# Side-chain replacements in a minibinder for a Streptomyces dehydratase

Target dehydratase: MRIFSDLDELVSAKGEHLGHSDWLELTPRRVCNFAAASSGGPARLAAVEEGAGAWGGSAAGGDIGGPLLLGLLPAMMREIFMVERCGTALNFGLERARFGPPVPVGSRVRGEGELSGAYGVPGGWLVSVRMTVELEGGRLPPACEADTVSLFLV

Starting minibinder, 72 residues: MKIRAERIGLRVSVEVEFDNGYTLRLEFFIPKDDKEKYAKMYKEGLKFIARFVGAPPDFPEKVIEEYLKEIS

The site centers on a target strand running through Leu94, Glu95, Arg96, Ala97, Arg98 and Phe99, with a proline-rich loop and helical residues such as Ser38, Pro67 and Leu70 nearby. The binder's third strand pairs with the target strand, while its first helix covers the adjoining, largely nonpolar surface.

All structures and effects on binding described here are computed, not measured. Each mutant is compared with the baseline, the best binder so far.

## F28I

Binder Phe28, in the third strand, packs against target Pro67 and Phe99. Isoleucine is predicted to destabilize the complex, and the baseline stands. The mutant has no reliable pose, so any explanation is tentative, but a smaller, branched side chain may fill this space poorly.

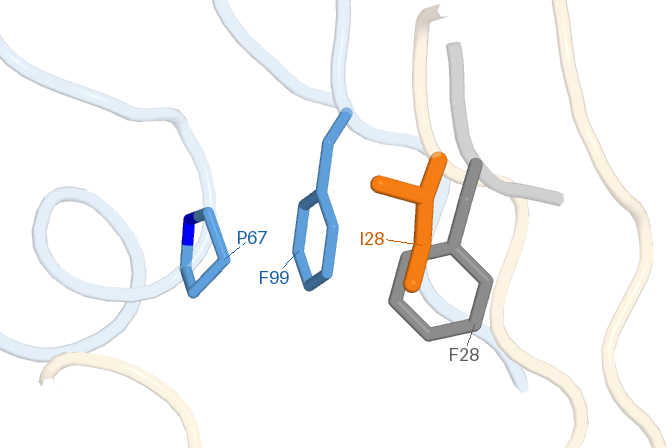
F28I beside target Pro67 and Phe99, with the old side chain gray, the new one orange and target residues blue. Only one of the repeated predictions is pictured each time, with dashes for its possible hydrogen bonds; the text follows the consensus of the predictions, so the two can differ.

## K47F

Lys47, in the binder's helix, only grazes target Ser38. Its replacement by phenylalanine is computed to be favorable and enters the baseline. The ring makes no consistent contact with the target, leaving the gain unexplained.

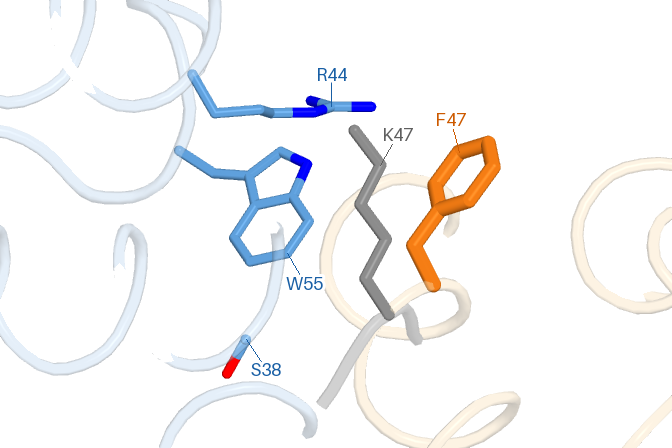
K47F with target Ser38, Arg44 and Trp55.

## R11F

Arg11, in the binder's second strand, lies against the like-charged target Arg98 and hydrogen-bonds to the backbone of target Phe99. Phenylalanine is predicted to stabilize the complex greatly and is carried forward.

The ring packs on target Arg98 and Pro141, and binder Glu27 gains a salt bridge to target Arg96. Relief of charge repulsion, together with aromatic packing, probably outweighs the lost hydrogen bond.

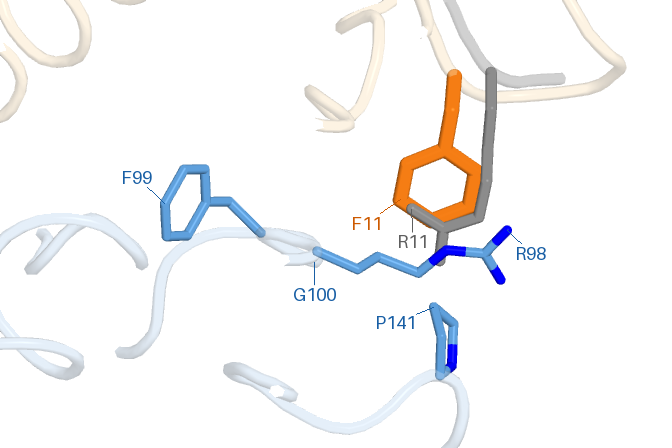
R11F with target Arg98, Phe99, Gly100 and Pro141.

## R51K

The binder's helical Arg51 lightly touches target Ser38 and Ser39. With lysine, predicted stability is essentially unchanged, so arginine stays. Lys51 sits near the like-charged target Arg44, while binder Glu44 gains a hydrogen bond to the backbone of target Gly56. These effects may offset each other.

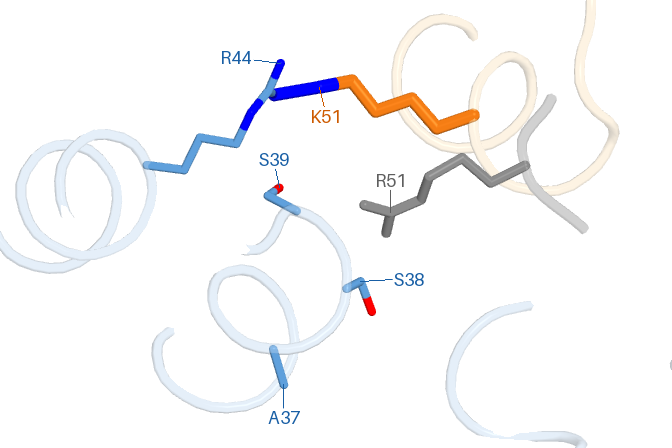
R51K with target Ala37, Ser38, Ser39 and Arg44.

## E27K

Binder Glu27 forms salt bridges with target Arg96 and Arg98, and backbone hydrogen bonds with target Ala97 and Phe99. Reversing its charge is computed to be strongly unfavorable, and the mutant is discarded. The backbone bonds survive, but both bridges vanish and binder Arg25 stops packing on target Arg96. The paired arginines appear to favor an acidic partner.

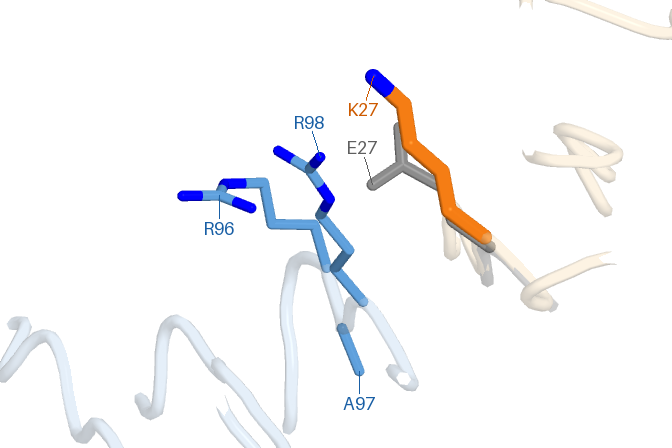
E27K with target Arg96, Ala97 and Arg98.

## F29Y and F48L

Binder Phe29 pairs its backbone with target Phe99 and rests on Gly100 and Pro101; the helical Phe48 packs on target Ser38, Leu70 and Gly71. The double replacement is computed to be about neutral, and neither change is kept.

Tyr29 preserves the contacts of phenylalanine, whereas Leu48 merely brushes target Ser38 and Ser39. Both changes could be harmless, or one could mask the other.

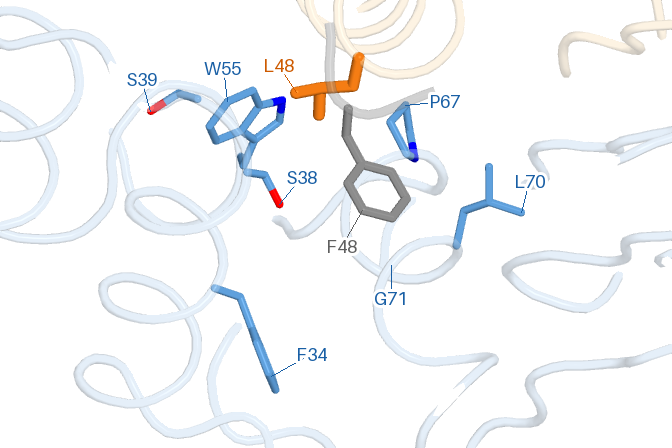
F48L with target Phe34, Ser38, Ser39, Trp55, Pro67, Leu70 and Gly71.

## F11Y

Binder Phe11 contacts target Arg98 and Pro141. Adding a hydroxyl makes little predicted difference, and the baseline is unchanged. Tyrosine loses Pro141 but still packs on Arg98, suggesting that an uncharged ring against the arginine is the more important feature.

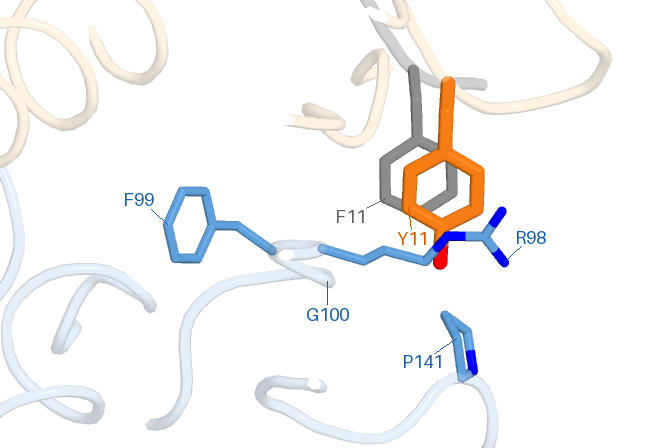
F11Y with target Arg98, Phe99, Gly100 and Pro141.

## R25S

Binder Arg25 packs on target Arg96 and makes backbone hydrogen bonds to target Glu95 and Ala97. Shortening it to serine is predicted to destabilize the complex, so arginine remains. The same contacts persist and offer no clear explanation, although serine presents much less packing surface.

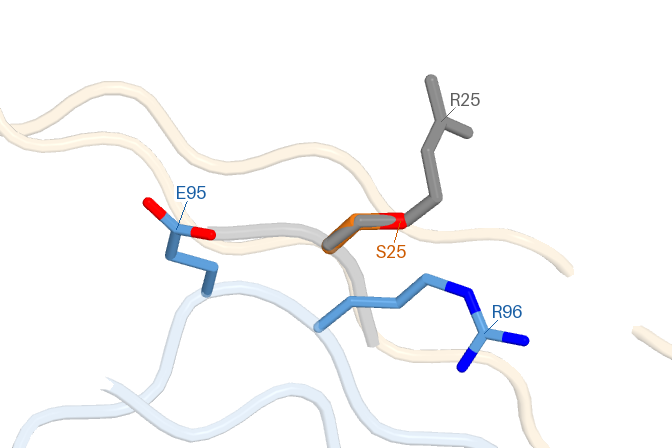
R25S with target Glu95 and Arg96.

## F29Y and A39V

Binder Phe29 lies along target Phe99, Gly100 and Pro101, while the helical Ala39 has no steady target partner. Together, tyrosine and valine are computed to be favorable, and both join the baseline.

Tyr29 keeps the existing contacts, Val39 adds none, and binder Lys37 now packs on target Asp63. A subtle shift of the helix is possible, but neither replacement is tested alone, so the credit belongs to the pair.

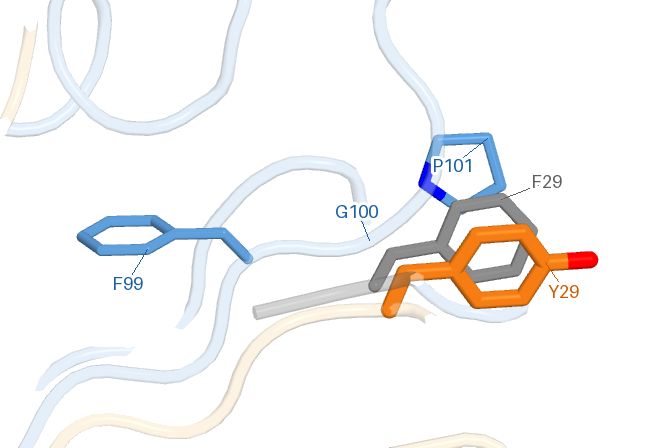
F29Y with target Phe99, Gly100 and Pro101.

## L26M

Leu26, in the binder's pairing strand, makes only glancing contact with target Ala97 and Phe99. The prediction for methionine is unfavorable, and leucine is retained.

Met26 grazes Ala97 alone. Binder Phe48 gains target Leu70 as Ile49 loses it, and the binder's Glu27 and Lys37 lose their bridge to target Arg96 and packing on target Asp63, respectively. Leucine may help position its neighbors.

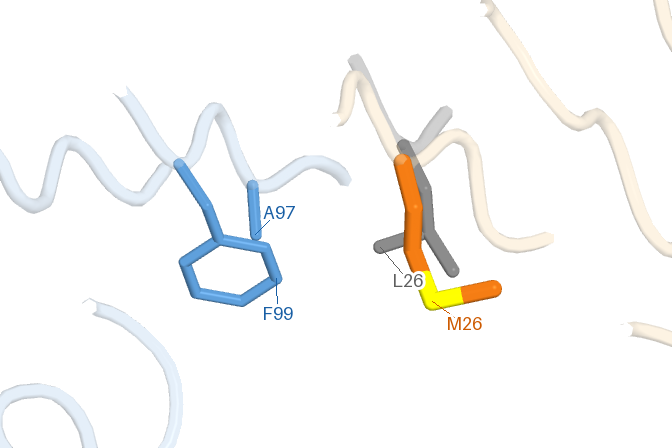
L26M with target Ala97 and Phe99.

## G45M

Gly45, in the binder's helix, just reaches target Trp55 and Pro67. Methionine here is predicted to destabilize the complex severely and is not adopted.

The new side chain packs on target Gly66, Pro67 and Phe99, but binder Lys37, Met41 and Phe48 lose contact with target Asp63, Gly65 and Ser38, respectively. The added bulk probably displaces a helix that glycine allows to sit close.

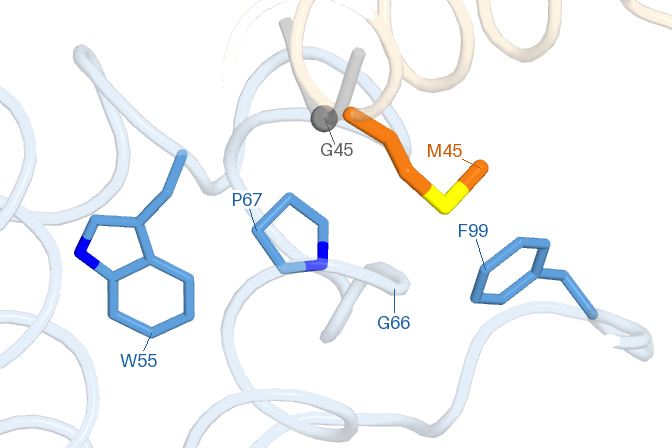
G45M with target Trp55, Gly66, Pro67 and Phe99.

## F11Y and L24I

Binder Phe11 rests on target Arg98 and Pro141, and binder Leu24 on target Leu94 and Glu95. Replacing both is computed to be unfavorable, leaving the baseline in place.

Tyr11 packs on target Arg98 and Gly100. Ile24 scarcely reaches its partners, and helix contacts rearrange, with binder Phe52 leaving target Phe92. Since F11Y alone is about neutral on an earlier baseline, isoleucine's different branching is the likelier cause.

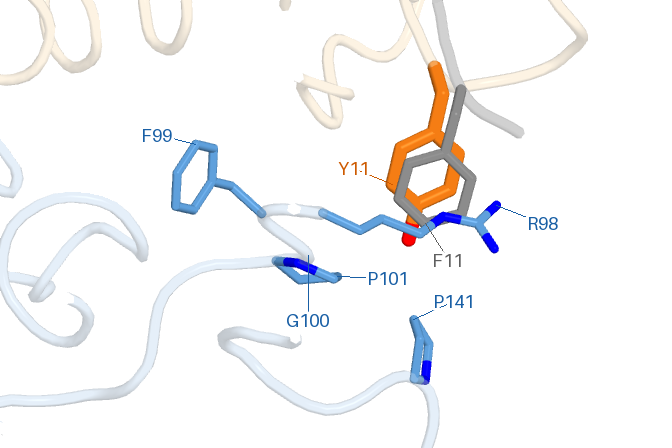
F11Y with target Arg98, Phe99, Gly100, Pro101 and Pro141.

## F11D and Y22F

Here the binder's Phe11, packed on target Arg98 and Pro141, changes along with Tyr22, which hydrogen-bonds to the backbone of target Leu94. The computed effect is strongly unfavorable, and the pair is dropped.

Asp11 forms a salt bridge with Arg98 but gives up the ring's packing. Phe22, lacking the hydroxyl, has no lasting target contact. Either loss could contribute.

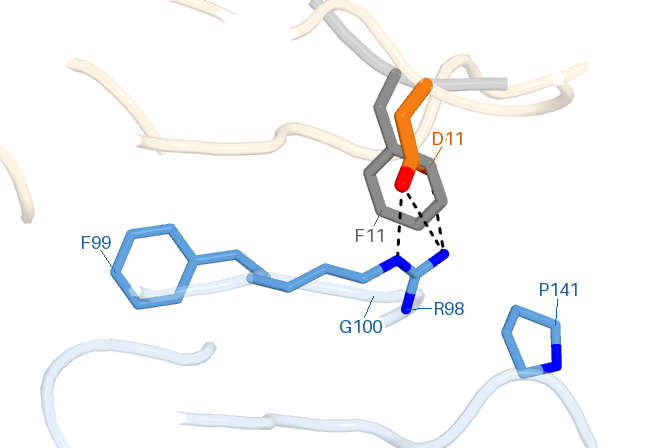
F11D with target Arg98, Phe99, Gly100 and Pro141.

## K40I

The binder's helical Lys40 has no consistent target contact. Isoleucine is predicted to destabilize the complex greatly, so lysine stays. No dependable pose emerges, and the cause is uncertain. A β-branched, nonpolar residue might disturb the helix.

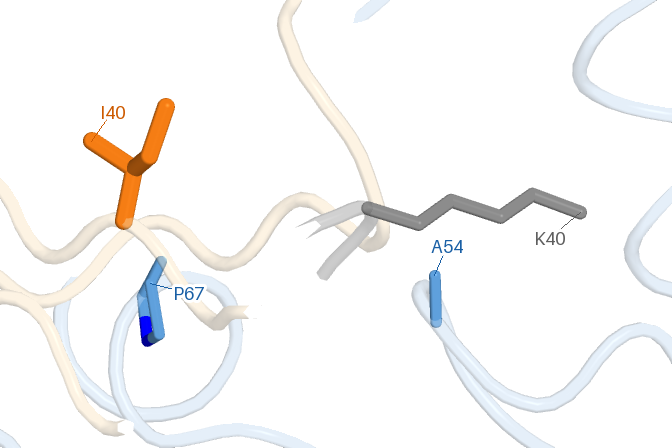
K40I, laid onto the baseline's pose, with target Ala54 and Pro67.

## E27W

Binder Glu27 bridges target Arg96 and Arg98. Tryptophan is computed to be highly unfavorable, and the baseline holds. It keeps the backbone bonds and packs on Arg98, but forms neither salt bridge. Aromatic packing apparently cannot substitute for negative charge at this position.

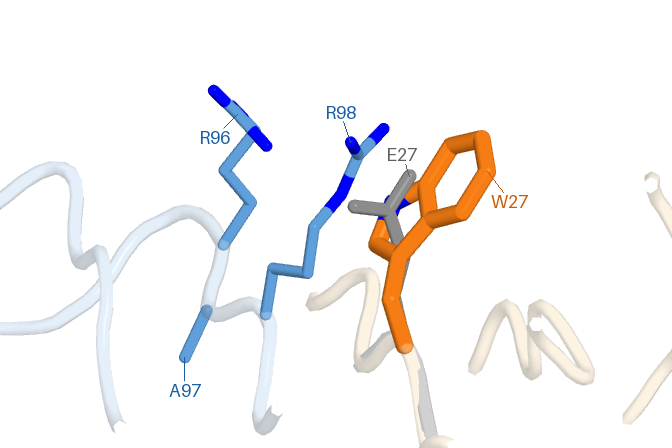
E27W with target Arg96, Ala97 and Arg98.

## R25S and E27I

Binder Arg25 packs on target Arg96, while Glu27 pairs its charge with target Arg96 and Arg98. A large destabilization is predicted for the double mutant, which is set aside.

Strand pairing persists, and Ile27 packs on both arginines without bridging them. The lost charge probably matters, as in the other Glu27 mutants, though R25S is also computed to be unfavorable alone.

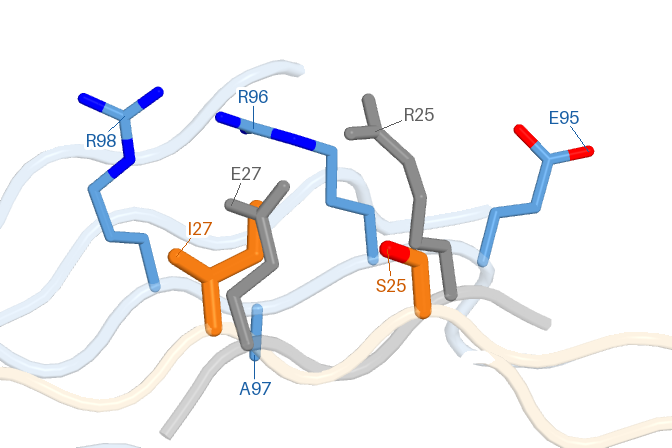
R25S and E27I with target Glu95, Arg96, Ala97 and Arg98.

## R25K and K40E

Binder Arg25 lies against target Arg96 within the paired strands; Lys40 has no steady partner on the target. This combination is predicted to destabilize the complex and is not carried forward.

Lys25 retains arginine's contacts, and Glu40 makes none. Elsewhere, binder Glu27 loses its bridge to target Arg98, and binder Lys37 leaves target Asp63. These indirect changes may explain the result, but cannot be assigned to either replacement.

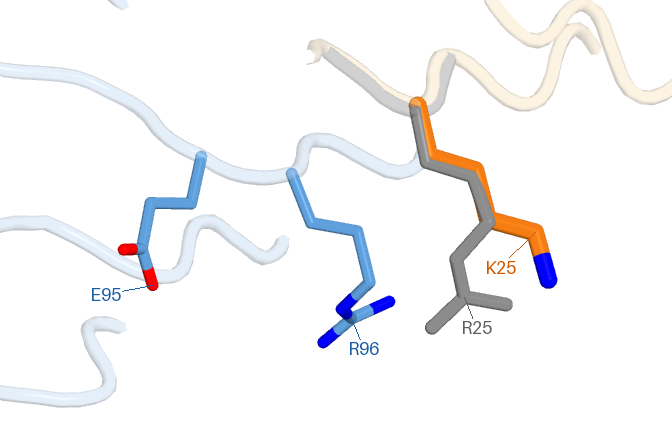
R25K with target Glu95 and Arg96.

## F11D and Y29L

Binder Phe11 packs on target Arg98 and Pro141, while Tyr29 covers target Gly100 and Pro101 and pairs its backbone with Phe99. Exchanging both rings is computed to be unfavorable, and the baseline remains.

Asp11 packs on and bridges target Arg98, but binder Glu27 loses its own bridge there, so the two acids may compete. Leu29 keeps the loop packing but loses the backbone bond. Their separate costs are unknown.

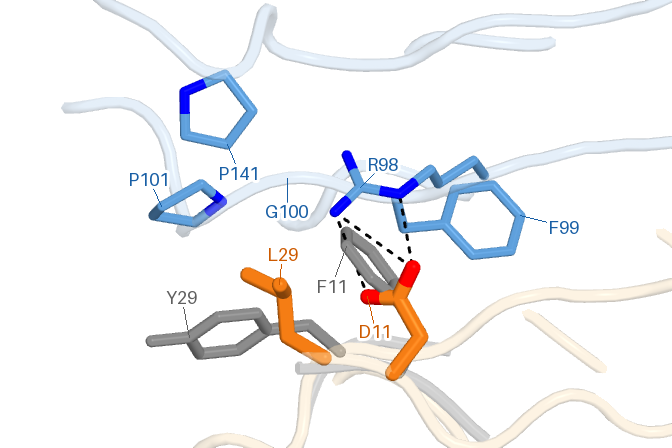
F11D and Y29L with target Arg98, Phe99, Gly100, Pro101 and Pro141.

## The resulting binder

The best design carries R11F, F29Y, A39V and K47F. Its complex is confidently modelled and predicted to be far more stable than the starting one.

Final sequence: MKIRAERIGLFVSVEVEFDNGYTLRLEFYIPKDDKEKYVKMYKEGLFFIARFVGAPPDFPEKVIEEYLKEIS

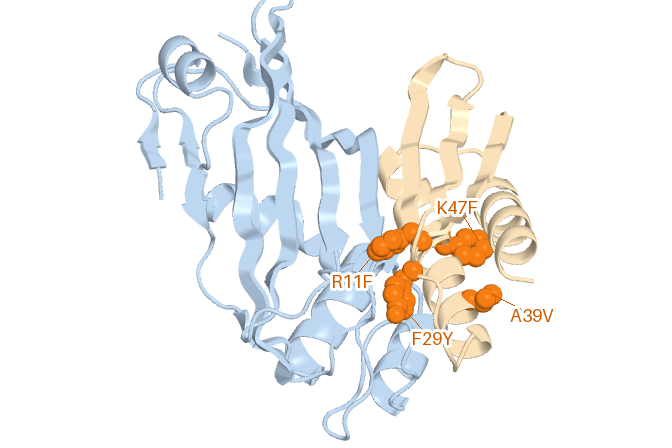
The whole final complex, with the target pale blue, the binder pale orange and side chains that differ from the start as orange spheres.

## What the target wants from a binder

The predictions favor a strand paired with target Glu95, Ala97 and Phe99 through binder positions 25, 27 and 29. Target Arg96 and Arg98 are best met by glutamate at 27 and an uncharged aromatic ring, phenylalanine or tyrosine, at 11. Arginine at 25, leucine at 26 and phenylalanine at 28 each outperform the alternative tried alone. Tyr22, Leu24 and Tyr29 add a hydrogen bond and packing, though their individual worth is less certain.

On the binder's helix, Met41, Phe48, Ile49, Phe52 and Val53 supply nonpolar packing, and Lys37 forms a salt bridge with target Asp63. Phe47, Lys40 and the Val39–Tyr29 combination are also favored, for reasons that direct contacts do not reveal.

The predictions argue against positive charge facing target Arg98, loss of the acid at binder position 27, and bulk at 45. A new contact appears useful only when it leaves the surrounding interface largely intact.